# Minibinder against an Erythrobacter short chain dehydrogenase-like domain protein

The target is a short chain dehydrogenase-like proteobacteria domain-containing protein from Erythrobacter.

Target sequence: MTLAQYHVSDLPEGPLQASAVFFAGHLDAVREAMGKGDLVIVLPPAGPDHTDWRQSLARDLARDAAPTRVNVIGAGDETQCRALIGYLAGAKGVTGHYAQTHD

Starting binder: SDTLPIFILKNGKVYPGVVTIDGDDNPADFISVSVDGNDVYIYPNWYDDYDEDGKPKTYDVTVKFDIDGEEVTATVKIKSDDDDSSSIIRIN

Predicted starting complex, target first:
């Protein structure tokens, strides 16, 4: 089973600016992708001051998409990110989570 | 469902687990979860959720993981009106 991925390459460093850019620039495309099936959103790595908005994003998208699964990853480490996406592809019921990867 | 499937990232590997909450409640109705490596953050979904005495409701949230064949379990108590918005469980 293949899990669709939506990659965001750049976001501002501040959490307010990053969330504003995400919602203005990516939300419509993300919602279109969710209409096609389960989705993982891959964001740039971020510090703990981003956790609240990223977790809220994952929760709210998952509630809107149910029964379609939506999860969010902070891509701090390529190997962990790949392993997590592989896990999520078959993980029934795993939805609405934000996970930050590290080296 | 009485459990919420989750995962952690530890030593470059993904370990699946589950979250349960007190009583017969579905965890997804009461909490949200985020993961930072082997740290699990538990967020209450409701502010101002009160018991019959007018006090913020308190929930015991338990996470359970199978780490390389060993079961790891941890429990935290959360309050529905917690100003800090999350509790942290580190899975070693």
């Amino acid at each position: 089973m293949t899990l669709a991925q939506y990659h965001v390459s750049d976001l501002p460093e501040g959490p307010l600016q990053a969330s504003a850019v995400f919602f203005a620039g990516h939300l419509d495309a993300v919602r279109e992708a969710m209409g096609k099936g389960d989705l993982v959103i891959v964001l740039p790595p971020a510090g703990p001051d981003h956790t609240d908005w990223r977790q809220s994003l994952a929760r709210d998208l998952a509630r809107d998409a149910a029964p379609t699964r939506v999860n969010v990853i902070g891509a701090g480490d390529e190997t962990q990110c790949r392993a997590l996406i592989g896990y999520l592809a078959g993980a029934k019921g795993v939805t609405g989570h934000y996970a930050q990867t590290h080296d | 469902s009485d459990t919420l499937p989750i995962f952690i990232l530890k030593n470059g590997k993904v370990y699946p687990g589950v979250v349960t909450i007190d009583g017969d409640d579905n965890p997804a109705d009461f909490i949200s979860v985020s993961v930072d490596g082997n740290d699990v953050y538990i967020y209450p979904n409701w502010y101002d959720d009160y018991d019959e005495d007018g006090k913020p409701k308190t929930y015991d949230v338990t996470v359970k993981f199978d780490i390389d064949g060993e079961e790891v379990t941890a429990t935290v108590k959360i309050k529905s009106d917690d100003d800090d918005s999350s509790s942290i469980i580190r899975i070693n």

All structures and binding effects here are computed, and however plausible they seem, none has been measured.

## Along the target's strand at His97 to Gln100

The first mutant combines S34D and V35E in binder strand 3, and the calculation disfavors it against the starting design, which remains the reference. In that design, Ser34 rests against the target's Gln55 and Tyr98, while Val35 covers Ala99 and forms backbone hydrogen bonds with Tyr98 and Gln100. The mutant cannot be placed reliably, perhaps because charged side chains are costly to bury here.

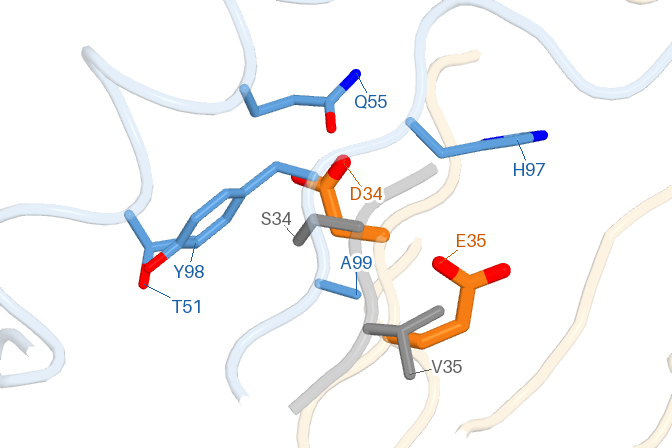
S34D and V35E overlaid on the earlier pose near Thr51, Gln55, His97, Tyr98 and Ala99, with old side chains gray, new ones orange and target residues blue. These views use one predicted model apiece and draw its polar contacts as dashes; the description keeps to bonds found in a majority of the models.

I6T, in strand 1, makes the binder far more likely to bind, by the model, and becomes the reference. Ile6 only packs against the target's His97, whereas threonine packs there and adds a hydrogen bond. That polar pairing seems to outweigh the loss of the contacts that the binder's Leu4 and Pro5 backbone make with the same histidine.

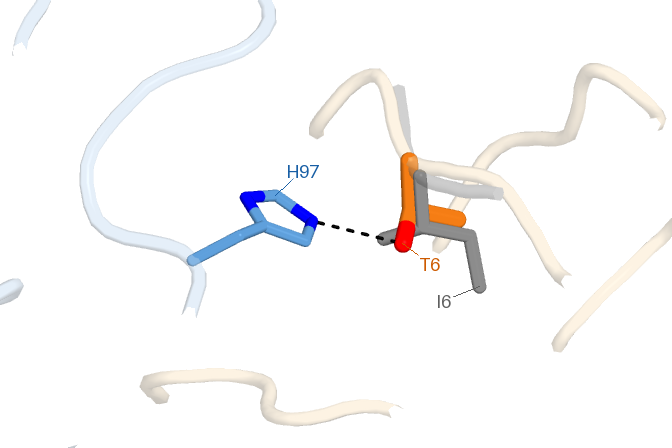
I6T beside the target's His97.

V35S is expected to hurt and is dropped. Serine only grazes the target's Tyr98, Ala99 and Gln100, without valine's backbone hydrogen bonds. A nonpolar side chain over Ala99 probably helps hold the two strands together.

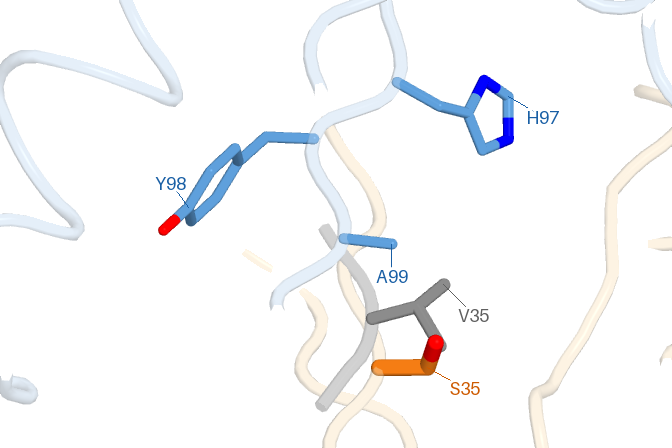
V35S with the target's His97, Tyr98 and Ala99.

Together, D22P, V35L and Y43F are superior by the score, and all are carried forward. Leu35 preserves valine's backbone pairing and its contact with the target's Ala99. In strand 4, Phe43 gives up tyrosine's hydrogen bond to the target's Asp52 but packs on Thr51 as well as Gln55. Loop position 22 has no lasting target contact either way. The binder's Leu9 and Pro16 lose contact with Thr101 and Tyr87, respectively, and no single mutation can be credited with the gain.

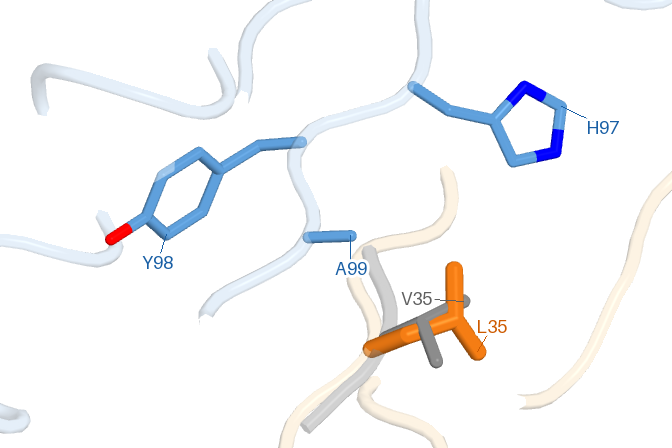
V35L with the target's His97, Tyr98 and Ala99.

## A binder loop and strand 6

The calculation favors D24I with K77T, and this mutant becomes the reference. Neither loop position 24 nor strand position 77 touches the target consistently, before or after, and the binder's Leu9 loses contact with the target's Leu84. The contacts do not explain the improvement.

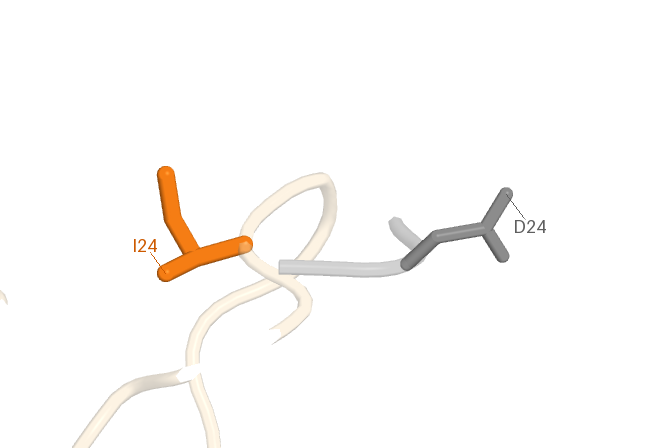
D24I, with the old binder overlaid on the new pose and no target residue near enough to draw.

## Between the target's Tyr87 helix and its strand

F7I is far less likely to bind, by the model, so the reference stands. The binder's Phe7, in strand 1, spans the target's Leu84, Tyr87, Val94, His97 and Ala99. With isoleucine there is no dependable pose, which suggests that a smaller, branched side chain cannot fill this hollow as the flat ring does.

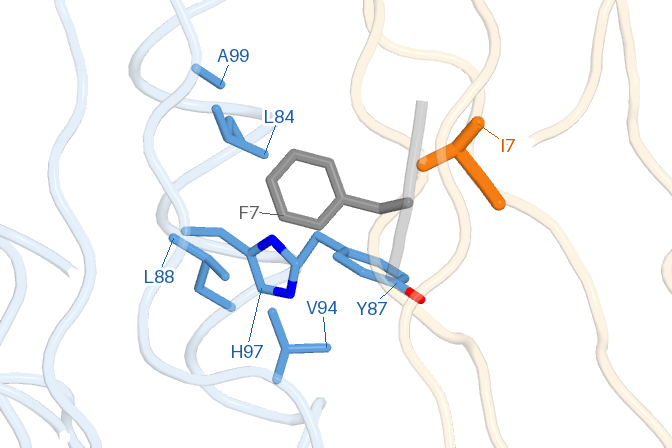
F7I among the target's Leu84, Tyr87, Leu88, Val94, His97 and Ala99.

Pairing F7D with G12P is expected to hurt badly, and neither is kept. The model finds no convincing placement. Aspartate replaces the ring with a charge in a largely nonpolar site, a likely cause given the isoleucine result. Proline may also strain the binder loop where Gly12 brushes the target's Gln80 and Ala83.

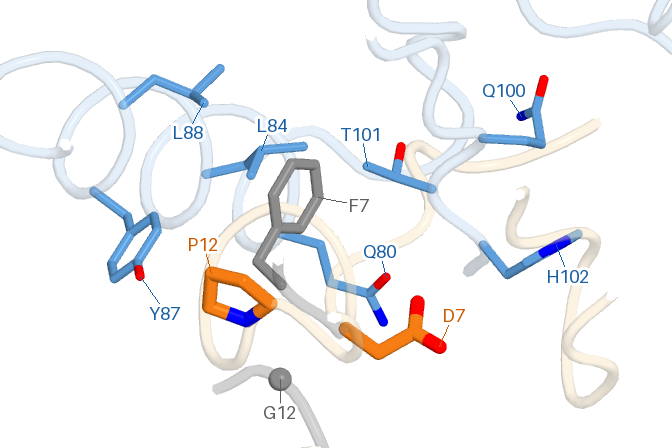
F7D and G12P overlaid on the earlier pose near the target's Gln80, Leu84, Tyr87, Leu88, Gln100, Thr101 and His102.

The mutant carrying Y15E and L35F is far inferior by the score and is set aside. In the reference, Tyr15 of strand 2 hardly reaches the target's Tyr87, while Leu35 anchors the strand pairing. The mutant's pose is too uncertain to show whether the new charge or the bulkier ring is responsible.

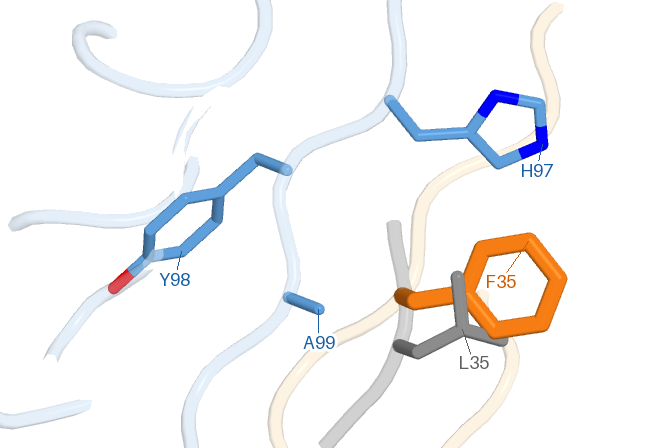
L35F overlaid on the earlier pose beside the target's His97, Tyr98 and Ala99.

V14W with L35F is strongly disfavored by the calculation, leaving the reference unchanged. In strand 2, Trp14 retains valine's packing on the target's Ala83, Leu84 and Tyr87 and adds a hydrogen bond to the Gln80 backbone. Phe35 keeps the strand pairing and reaches the target's His97. Other contacts form too, but the binder's Asp36 no longer packs on Gln100, nor Phe43 on Asp52. The larger side chains may shift the binder into a poorer fit.

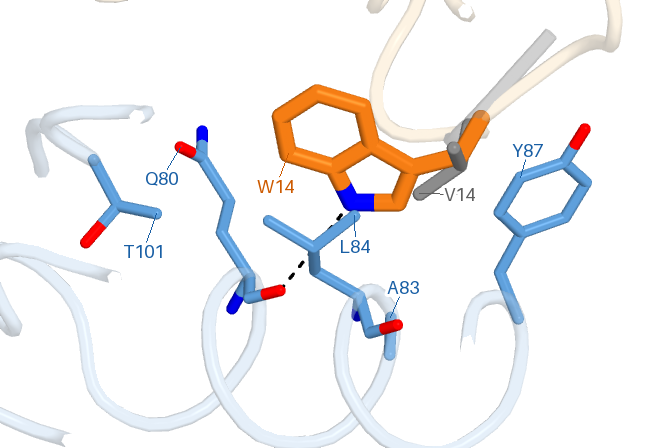
V14W with the target's Gln80, Ala83, Leu84, Tyr87 and Thr101.

Combining F7Y, L35F and F43H yields a mutant far less likely to bind, by the model, and it is discarded. Tyr7 keeps phenylalanine's contacts and adds the target's Leu88, while Phe35 again reaches His97. His43 retains only Gln55, losing Thr51 and Asp52, and the hydrogen bonds from the binder's Ser34 to Gln55 and Ser85 to Asp52 disappear. Every mutant containing L35F fares poorly, but it is never tested alone.

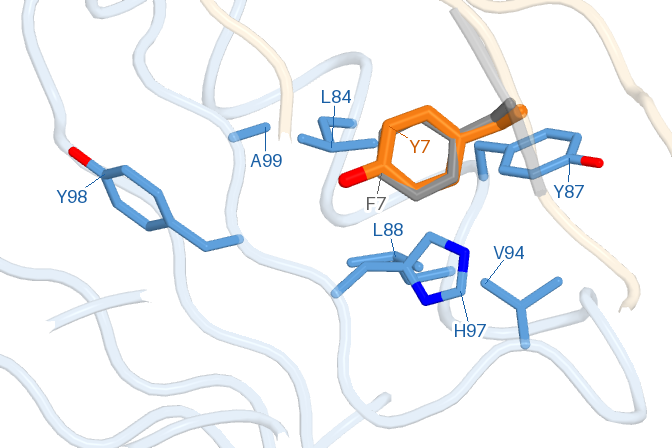
F7Y among the target's Leu84, Tyr87, Leu88, Val94, His97, Tyr98 and Ala99.

F7H, F43Y and N45Q together are expected to hurt greatly and are not adopted. No reliable pose emerges. The binder's loop residue Asn45 only skims the target's Arg59 and Arg63, and Tyr43 is already present in earlier designs that dock. Suspicion therefore falls on the binder's His7, a smaller and more polar ring than phenylalanine.

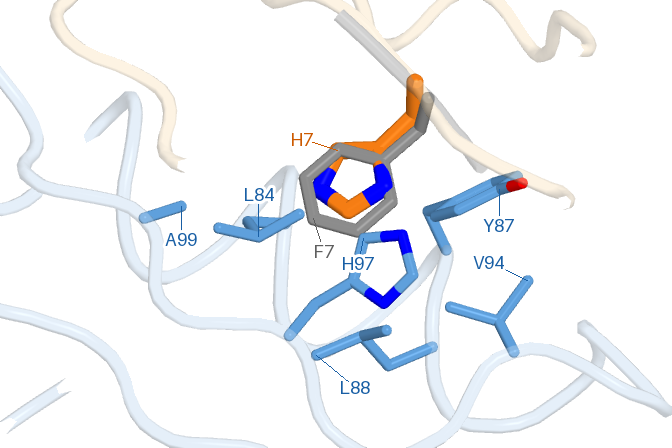
F7H among the target's Leu84, Tyr87, Leu88, Val94, His97 and Ala99.

By the score, V14L with D36S is far inferior, so the reference holds. Leu14 touches the same target helix residues as valine. In strand 3, Ser36 keeps aspartate's hydrogen bond to the target's His102 but loses its packing on Gln100 and His102. The binder's Ser34 also loses its bond to Gln55, and Phe43 its contact with Asp52. The thinner contact at position 36 may matter, though leucine could share the blame.

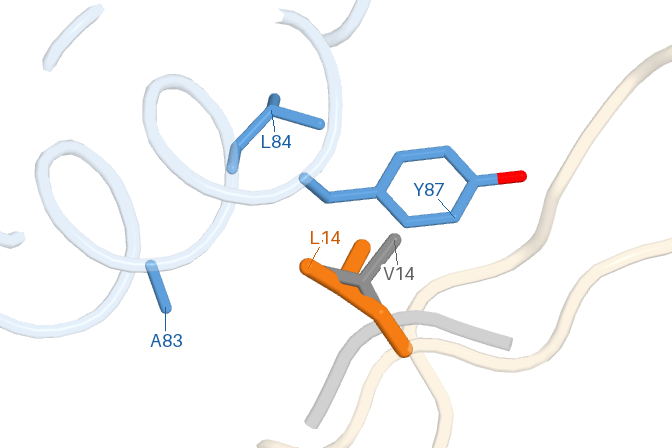
V14L against the target's Ala83, Leu84 and Tyr87.

## The target's Gln55 helix and the neighboring strand

The calculation disfavors S32W, which is left behind. In strand 3, Ser32 lies against the target's Gln55, whereas tryptophan leans on Arg59. The binder gains several contacts, including a hydrogen bond from Asn45 to Arg63, but both Phe43 and Ser85 let go of the target's Asp52. The bulky ring may pull the binder away from that part of the helix.

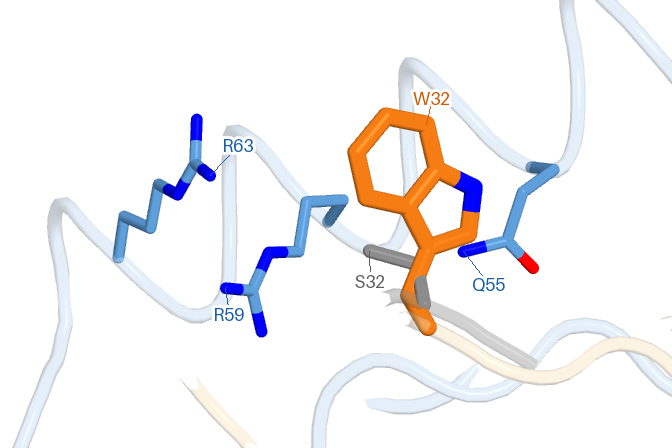
S32W near the target's Gln55, Arg59 and Arg63.

With L35A, the design is far less likely to bind, by the model, and leucine stays. Alanine makes only glancing contact with the target's His97, Tyr98 and Ala99, and this position's backbone pairing is lost. The binder's Asp36 also stops packing on Gln100 and His102. As with serine, a short side chain seems unable to seat the strand.

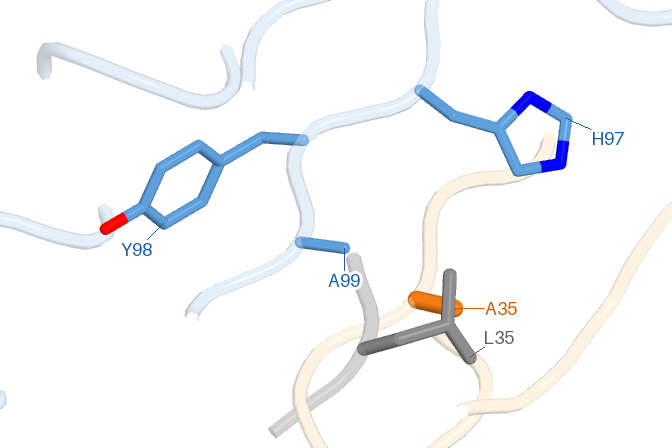
L35A with the target's His97, Tyr98 and Ala99.

F43P is expected to hurt severely and is rejected. Of phenylalanine's contacts with the target's Thr51, Asp52 and Gln55, proline keeps only the last, and the binder's Ser85 loses its bond to Asp52. Proline also lacks a backbone amide hydrogen, so it may distort strand 4.

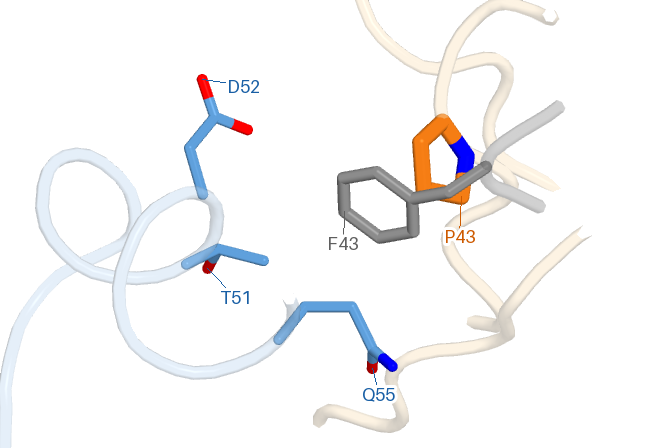
F43P beside the target's Thr51, Asp52 and Gln55.

## The target's Gly93 loop

P5Q is about level with the reference by the score and is not taken up. Proline and glutamine both rest on the target's Gly93, suggesting that this strand 1 position depends little on its side chain.

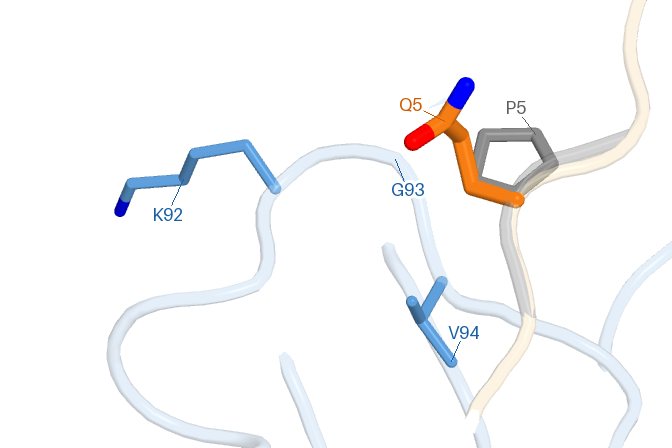
P5Q beside the target's Lys92, Gly93 and Val94.

## What the target wants

The best design carries I6T, D22P, D24I, V35L, Y43F and K77T. Its modelled interface is confident, and the calculation strongly favors it over the start.

Final binder: SDTLPTFILKNGKVYPGVVTIPGIDNPADFISVSLDGNDVYIFPNWYDDYDEDGKPKTYDVTVKFDIDGEEVTATVTIKSDDDDSSSIIRIN

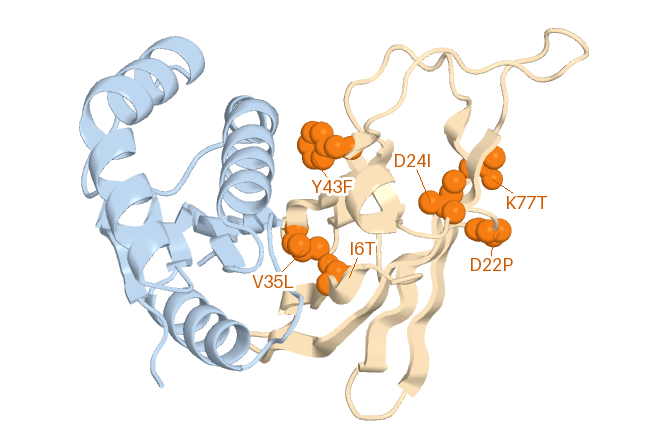
The final complex, with the target pale blue, the binder pale orange and side chains that differ from the start as orange spheres.

The predictions favor phenylalanine at binder position 7, filling the hollow between the target's Tyr87 helix and Ala99, and threonine at position 6, hydrogen bonded to His97. Position 35 calls for a medium-sized aliphatic residue, valine or leucine, covering Ala99 while its backbone pairs with Tyr98 and Gln100.

Around that core, the favored design has Phe43 and a small Ser32 against the target's Gln55 helix, Val14 against the Tyr87 helix, and Asp36 at His102. The evidence for those last two binder residues comes only from combined mutations.

The calculations argue against replacing Phe7, shrinking position 35, and placing proline at 43 or tryptophan at 32. Phenylalanine at 35 and acidic residues at 34 and 35 are also suspect, although none is tested alone. Extra contacts from larger side chains do not by themselves improve predicted binding.